A nanobody against cytochrome c-552

A loop phenylalanine is the most distinctive residue of this site on bacterial cytochrome c-552, a heme protein that carries electrons. Its aromatic ring shares the surface with small residues, prolines and a short stretch of helix.

Target sequence: MRRLLPFIFLAGLFALGQSPGAKLYSANCQSCHQATGQGIPGAFPPLTHLDKVVQAKGGREYLIRVVLYGLQGPLTVEGKTYNGVMPPFRQLKDEEVANLLNHVLATFAKSKAKPITAQEVKAQRAKPLSPQEVLKSRPPVK

Starting nanobody sequence: DVQLQESGGGLVQAGGSLRLSCAASGSVSGILMWGWWRQAPGKEREFVARILSDGNIALADSVKGRFTISIDSAENTLALQMNRLKPEDTAVYYCFAIRGRLYWGQGTQVTVSS

Modelled complex:
């Protein structure tokens, strides 16, 4: 005679641990830049080529400024012009901005640049810029 | 702060039209971007359309040629004219605005029956 064993379904959360950067991206950025950072053609630029930006002289500082102070005006990304506005996120803490950027760079841009540090973010927070001034600080990349 | 309120949602047959409105209250000077997202049940929020303060417009490919976005500056309202609606357009439609930060409305339901 077979005994009936009770099946205990453990509804375990097999969360692949969401990094703090991944959570920040989902909450703040994904509505515009989409789940894989692909953007929306003509509306919101892709994040997938930011390795070229972060490697350029002044590129780390520029990316930090974009998150802190936003971005306004025309930019060309891979031959397409985006004439838009990105909102500022200066309410994020220095560590949060660093975690967010490092997630974007590692995951979507496949960058091997050294991680952005909270200290670098703090340095840029001390120098407020308008979104138009942030755009003017963009390094020369395609 | 900006407060956004959507209206004009409802039930419509496929091939029909709806016009959504988004009224802005509070301080509306300096809105740099105004637009629409939508969210179908169980799906991520999807971009629909936006207009910039300089009049530059972008639409999602899925709605291009069917939807039109405009601002009535006299009434501080954003409109989305939706023509040739499909069941796939069924979603909650959210107004959003960017002025110093990102603001969302509460959403309005659009249901397109076949």
């Amino acid at each position: 005679m077979r005994r009936l064993l009770p099946f205990i379904f453990l509804a375990g959360l097999f969360a692949l641990g969401q990094s703090p950067g991944a959570k920040l991206y989902s909450a703040n950025c994904q509505s515009c830049h989409q789940a894989t950072g692909q953007g929306i053609p003509g509306a919101f630029p892709p994040l997938t080529h930011l390795d070229k930006v972060v490697q350029a002289k002044g590129g780390r500082e520029y990316l930090i400024r974009v998150v802190l102070y936003g971005l306004q005006g025309p930019l060309t990304v891979e031959g397409k012009t985006y004439n838009g506005v990105m909102p500022p996120f200066r309410q994020l803490k220095d560590e949060e901005v660093a975690n967010l950027l490092n997630h974007v760079l590692a995951t979507f841009a496949k960058s091997k640049a050294k991680p952005i540090t909270a200290q670098e973010v703090k340095a840029q927070r001390a120098k407020p810029l308008s979104p138009q001034e942030v755009l003017k600080s963009r390094p020369p990349v395609k | 702060d900006v407060q956004l309120q959507e209206s004009g949602g409802g039930l419509v047959q496929a091939g029909g039209s709806l016009r959504l409105s988004c009224a802005a209250s509070g301080s509306v000077s300096g809105i740099l971007m105004w637009g629409w997202w939508r969210q179908a049940p169980g799906k991520e929020r999807e971009f629909v359309a936006r207009i910039l303060s300089d009049g530059n417009i972008a639409l999602a490919d899925s709605v291009k040629g069917r939807f039109t976005i405009s601002i009535d500056s006299a009434e501080n309202t954003l409109a989305l004219q939706m023509n040739r609606l499909k069941p796939e357009d069924t979603a909650v439609y959210y107004c959003f605005a960017i002025r110093g930060r990102l603001y969302w409305g509460q959403g309005t339901q659009v249901t397109v029956s076949s």

Every complex described here is a computed model, and every binding outcome is predicted from such models, not measured. Residues are numbered sequentially along each chain, without an antibody numbering scheme.

The phenylalanine is target F44, and in the starting model the binder's M33, W37 and F47 all rest against it. In CDR1, the first of the binder's three variable loops, L32 and M33 cover target V85. In the framework, W37 also meets target S31 and C32, F47 meets target I40 and A43, and W104 meets target S31. A58 in CDR2 lies against target A43, and I98 in CDR3 against target P87. Each mutant is made from the best binder so far, called the reference, and compared with it.

Mutant 1. A to V at position 58, in CDR2, is expected to make little difference. Alanine touches target A43, and the branched valine extends that contact to target G42, while binder L52 settles against target N83. The added packing brings no clear predicted gain, so the starting design remains the reference.

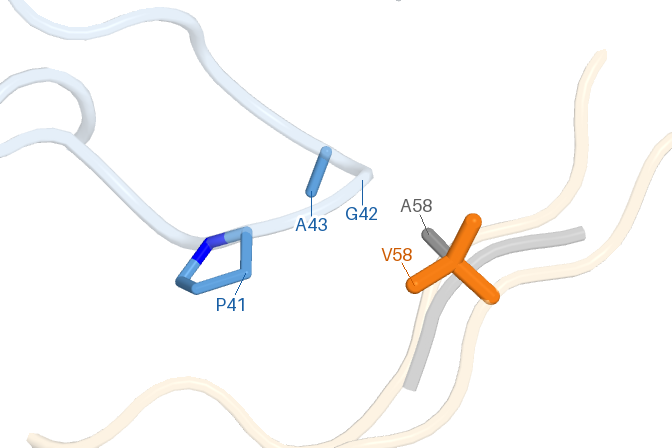
A to V at position 58, with the old side chain in gray, the new one in orange, and target P41, G42 and A43 in blue. Throughout, dashed lines are the polar contacts of just the one model drawn; the text counts only contacts that most of the models share.

Mutant 2. L to Y at position 52, in CDR2, is expected to hurt. Leucine only grazes target N83 and G84, yet with tyrosine the binder has no reliable placement on the target. A light contact need not mean spare room, and the long, rigid ring may not fit beside this loop. Leucine stays.

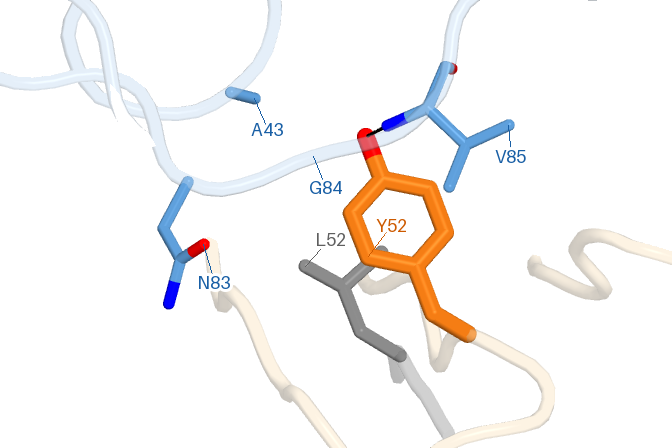
L to Y at position 52, beside target A43, N83, G84 and V85.

Mutant 3. N to D at position 56 and A to V at position 58, both in CDR2, are together expected to help. V58 again spans target G42 and A43, and binder L52 again closes on target N83. D56 brushes target N83 just as the asparagine does. Since valine alone is neutral, the aspartate appears to matter, by itself or in combination with it. It adds a negative charge with almost no change in shape, but the contacts do not explain the gain. Both mutations enter the reference.

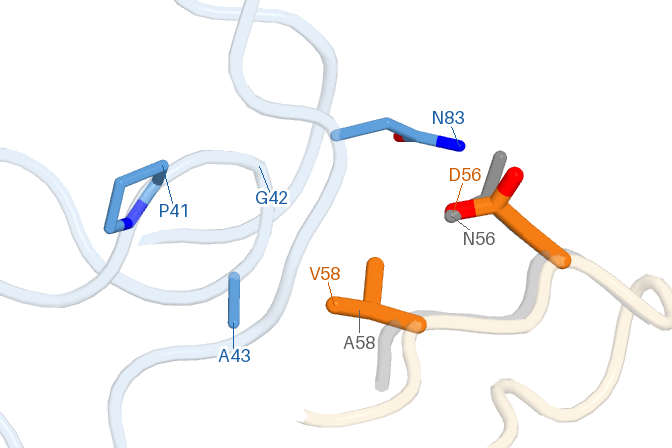
N to D at position 56 and A to V at position 58, with target P41, G42, A43 and N83.

Mutant 4. R to P at position 50, in CDR2, is expected to hurt badly. Arginine donates a hydrogen bond to the backbone of target N83, whereas the proline mutant yields no dependable complex. Proline has neither the reach nor the donor groups for that bond, and it may also distort the binder's own strand. R50 is kept.

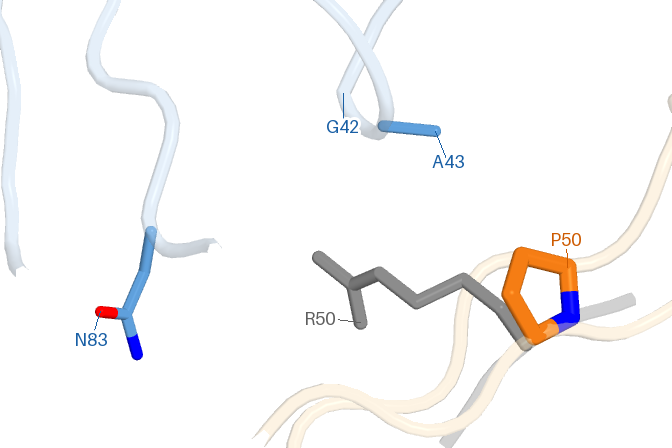
R to P at position 50, overlaid on the reference pose, with target G42, A43 and N83.

Mutant 5. Changing M to Y at position 33, in CDR1, is expected to hurt a great deal. Methionine lies against target F44 in the reference, and with tyrosine the binder's position becomes uncertain. Two aromatic rings can pair well, but this space probably needs a flexible chain that bends around the target's ring. The mutation is dropped.

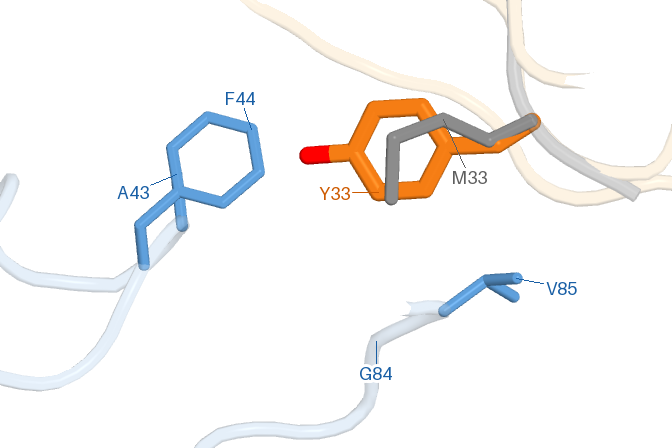
M to Y at position 33, near target A43, F44, G84 and V85.

Mutant 6. V to Q at position 58 is expected to hurt severely. Valine fits against target G42 and A43, while glutamine leaves the model without a settled arrangement. These very small target residues let the binder come close, which likely leaves little room for a longer side chain with a polar tip. Valine stays.

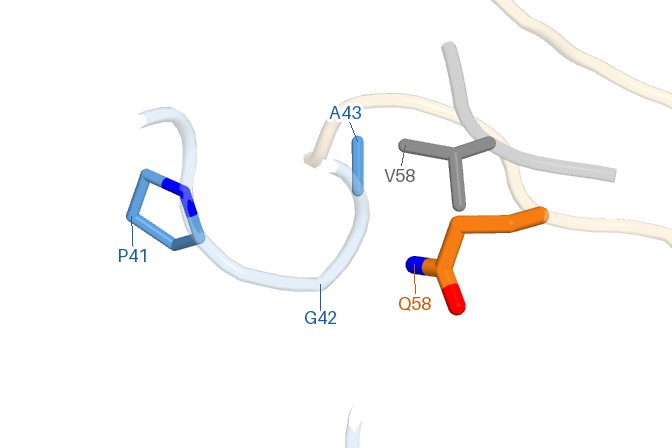
V to Q at position 58, facing target P41, G42 and A43.

Mutant 7. The mutation M to W at position 33 is expected to hurt greatly. Methionine's contact with target F44 gives way to a complex that cannot be modelled with confidence. Tryptophan is amply hydrophobic, so this result, like that for tyrosine, points to bulk and rigidity as the likely problem. The reference keeps M33.

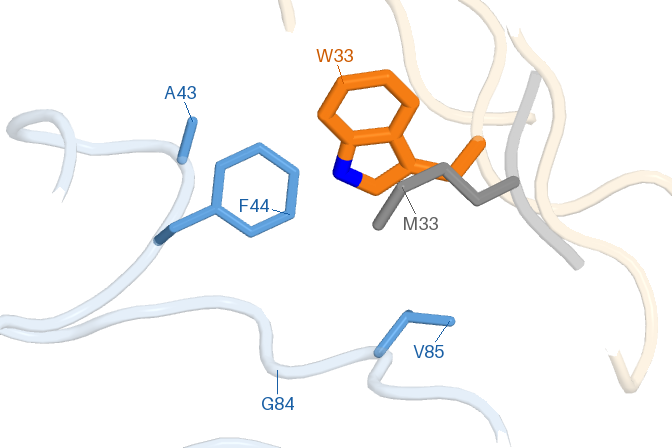
M to W at position 33, with target A43, F44, G84 and V85.

Mutant 8. L to Y at position 52, now in a binder carrying D56 and V58, is expected to hurt badly. Leucine rests on target N83 in this reference, and tyrosine again gives no trustworthy placement. The penalty is larger than in mutant 2, perhaps because there is now a closer fit to disturb. The mutant is set aside.

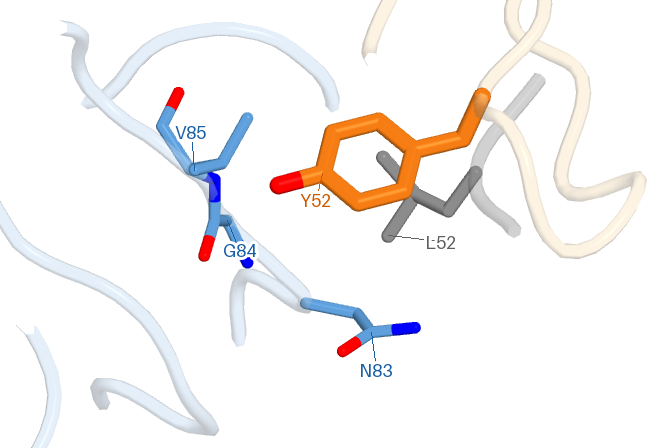
L to Y at position 52, alongside target N83, G84 and V85.

Mutant 9. D to S at position 54, in CDR2, is expected to hurt. Aspartate forms a hydrogen bond with target N83, whereas serine keeps no consistent contact with the target. The shorter side chain may fall out of reach, although the loss of negative charge could also matter. D54 is retained.

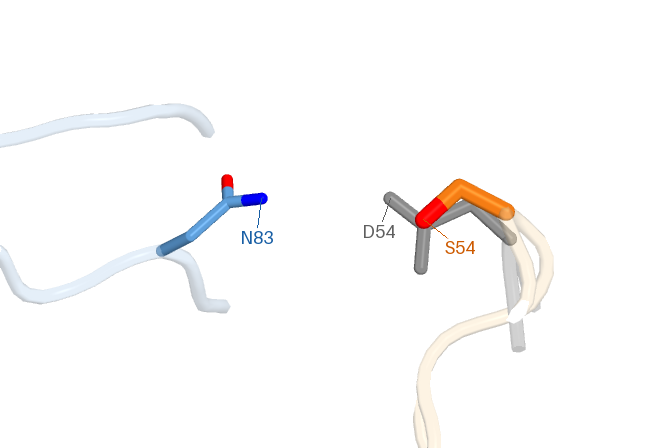
D to S at position 54, with target N83.

Mutant 10. Going from L to S at position 52 is expected to hurt sharply. Leucine supplies a nonpolar surface against target N83, and with serine no convincing complex emerges. A small polar group probably leaves that space unfilled, which suggests that avoiding bulk is not enough here. The reference is unchanged.

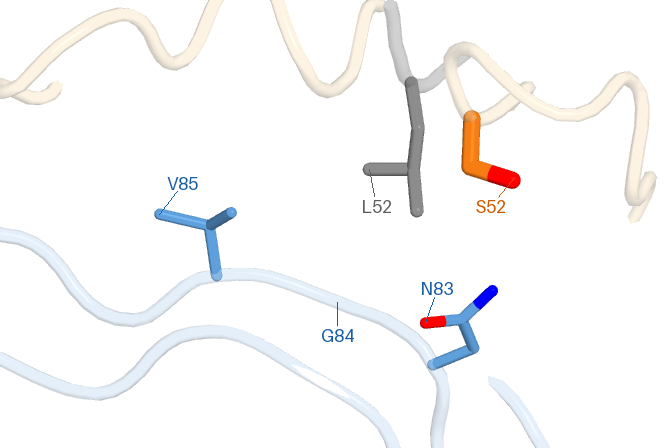
L to S at position 52, near target N83, G84 and V85.

Mutant 11. L to F at position 52 is expected to hurt heavily. Where leucine sits against target N83, phenylalanine leaves the binder's orientation unresolved. This ring lacks the hydroxyl of tyrosine and still fares poorly, so the flat aromatic shape itself seems ill suited to the spot. Leucine is kept.

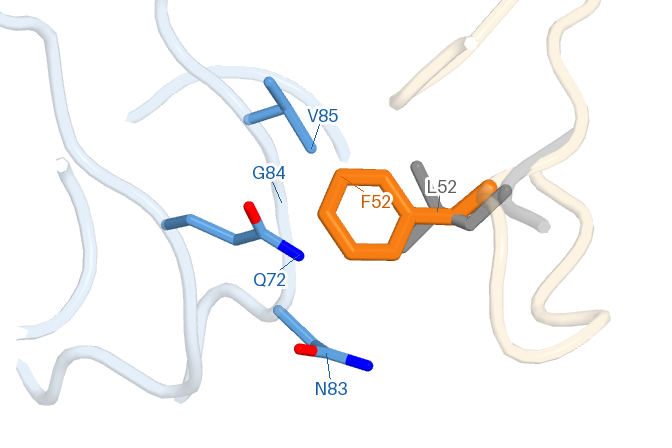
L to F at position 52, overlaid on the reference pose, with target Q72, N83, G84 and V85.

Mutant 12. In CDR3, G to D at position 100 is expected to help. Both residues only skim target P88. Elsewhere, binder R50 loses its hydrogen bond to the backbone of target N83, and binder D54 loses its bond to the same residue, so the contacts do not account for the gain. Aspartate might restrict a flexible loop or improve the balance of charge, and neither lost bond appears indispensable. D100 joins the reference.

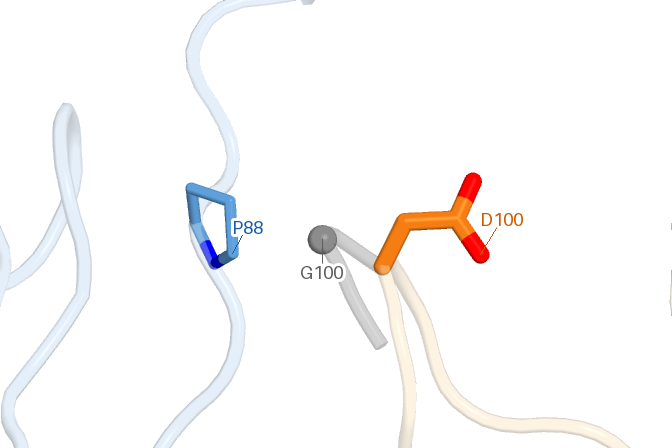
G to D at position 100, beside target P88.

Mutant 13. R to L at position 50, combined with R to E at position 101 in CDR3, is expected to hurt greatly. In the current reference, R50 donates a hydrogen bond to the backbone of target G42, and R101 lightly touches target P87. The mutant has no reliable bound arrangement. Leucine's inability to make that bond is a plausible cause, but its effect cannot be separated from the charge reversal at position 101. Neither mutation is kept.

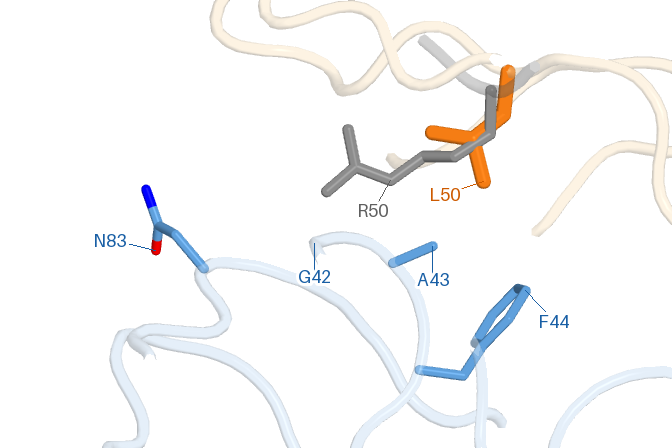
R to L at position 50, with target G42, A43, F44 and N83.

Mutant 14. V to L at position 58 is expected to hurt severely. Leucine covers target G42 and A43 just as valine does, but its neighbours change. Binder R50 trades its hydrogen bond to the backbone of target G42 for one to the backbone of target N83, and binder M33 gains contact with target G84. The extra carbon may nudge the binder out of its preferred fit, though these contacts hardly explain so large a penalty. V58 stays.

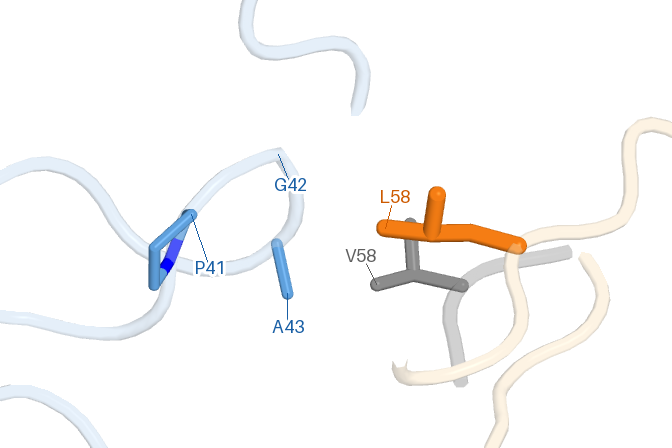
V to L at position 58, next to target P41, G42 and A43.

Mutant 15. Together, R to V at position 50 and R to N at position 101 are expected to hurt badly. The arginines provide a hydrogen bond to the backbone of target G42 and a glancing contact with target P87, respectively, and without them the complex is poorly defined. Every replacement of R50 so far removes a long hydrogen bond donor, which suggests a shared cause, although N101 may contribute. Both arginines remain.

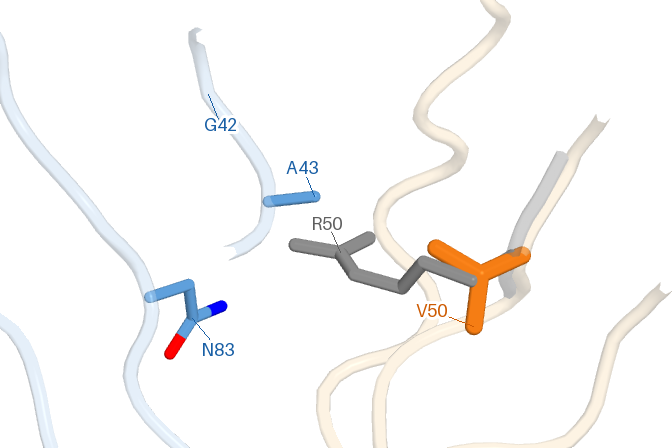
R to V at position 50, overlaid on the reference pose, with target G42, A43 and N83.

Mutant 16. Pairing L to F at position 52 with D to E at position 100 is expected to hurt a great deal. The reference has L52 against target N83 and D100 at the fringe of target P88, while the mutant cannot be placed with any certainty. Phenylalanine alone is very damaging in mutant 11 and could suffice here, so little can be said about glutamate. Both mutations are discarded.

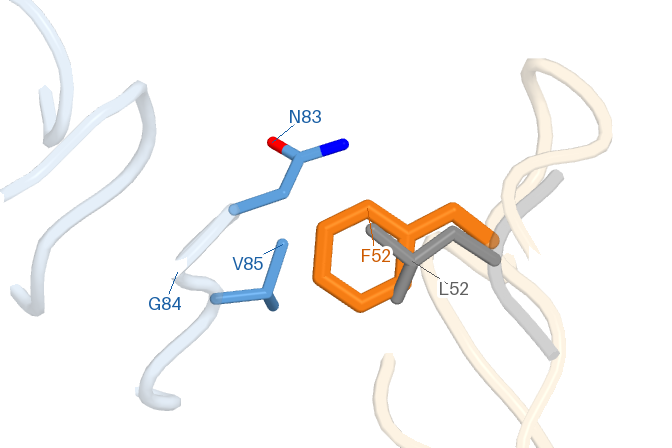
L to F at position 52, facing target N83, G84 and V85.

Mutant 17. L to W at position 52 with D to V at position 56 is expected to hurt heavily. Both original residues face target N83, leucine closely and aspartate faintly, and the mutant gives no credible complex. Tryptophan fits the pattern of poorly tolerated rings at position 52, but removing the charge at position 56 may add to the cost. The reference stands.

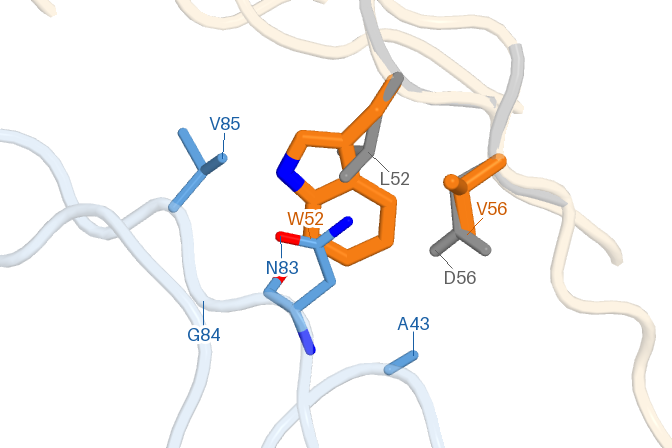
L to W at position 52 and D to V at position 56, overlaid on the reference pose, with target A43, N83, G84 and V85.

Mutant 18. L to K at position 102, in CDR3, is expected to help greatly. Leucine has no lasting contact with the target, whereas lysine lies along target P87 and donates a hydrogen bond to the backbone of target N28. Its two parts seem to suit this spot, with the hydrocarbon stem covering the proline ring and the amino tip reaching the helix. Elsewhere, binder M33 and L52 both gain contact with target G84, and binder R50 regains its bond to the backbone of target N83, which suggests that the whole interface seats more closely. K102 is carried forward.

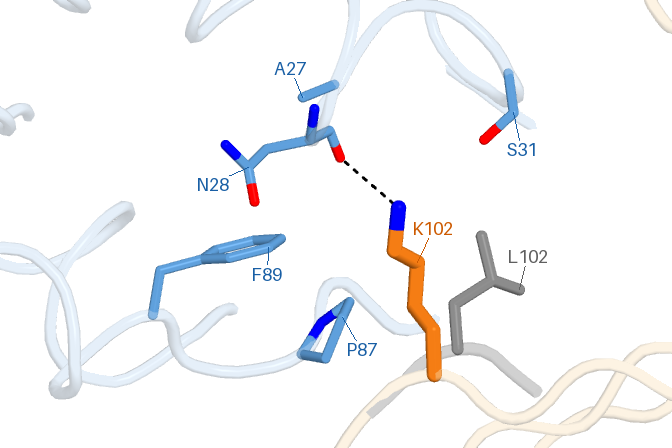
L to K at position 102, with target A27, N28, S31, P87 and F89.

Mutant 18 is the best design overall. It carries N to D at position 56, A to V at position 58, G to D at position 100 and L to K at position 102. Together these are expected to help greatly relative to the start, and the interface is modelled with confidence.

Final nanobody sequence: DVQLQESGGGLVQAGGSLRLSCAASGSVSGILMWGWWRQAPGKEREFVARILSDGDIVLADSVKGRFTISIDSAENTLALQMNRLKPEDTAVYYCFAIRDRKYWGQGTQVTVSS

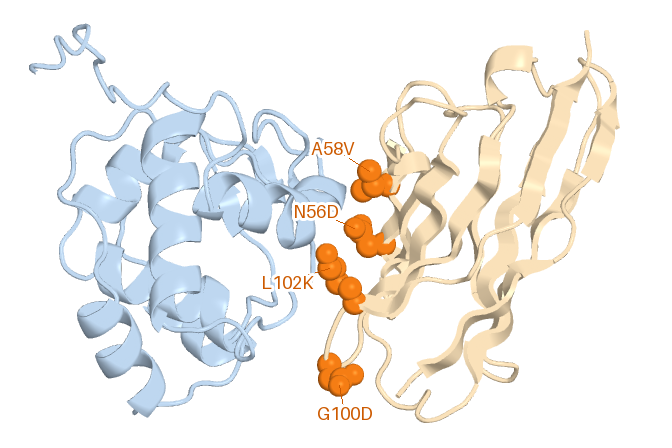
The whole final complex, with the target in pale blue, the binder in pale orange, and the side chains that differ from the start as orange spheres.

The predictions favor a binder that fits nonpolar side chains closely around target F44 and the neighbouring loop. Binder M33, W37 and F47 surround the ring, binder L32, M33 and I98 cover target V85, and binder W104 rests on target S31. Of these binder positions only 33 is varied, and there flexible methionine is strongly preferred to tyrosine or tryptophan. Size also matters in CDR2, where the models favor leucine at position 52 against target N83 and G84, and a compact residue such as valine at position 58 against target G42 and A43.

The hydrogen bonds in the final model all go to the target's backbone: from binder R50 to target G42 and N83, from binder W37 to target S31, and from binder K102 to target N28. Long side chains with donor tips are thus favored at positions 50 and 102. Aspartate is favored at binder positions 54, 56 and 100, although the final contacts do not show why. The predictions argue against aromatic rings at positions 33 and 52, serine at 52 or 54, side chains longer than valine at 58, and giving up the arginine at 50.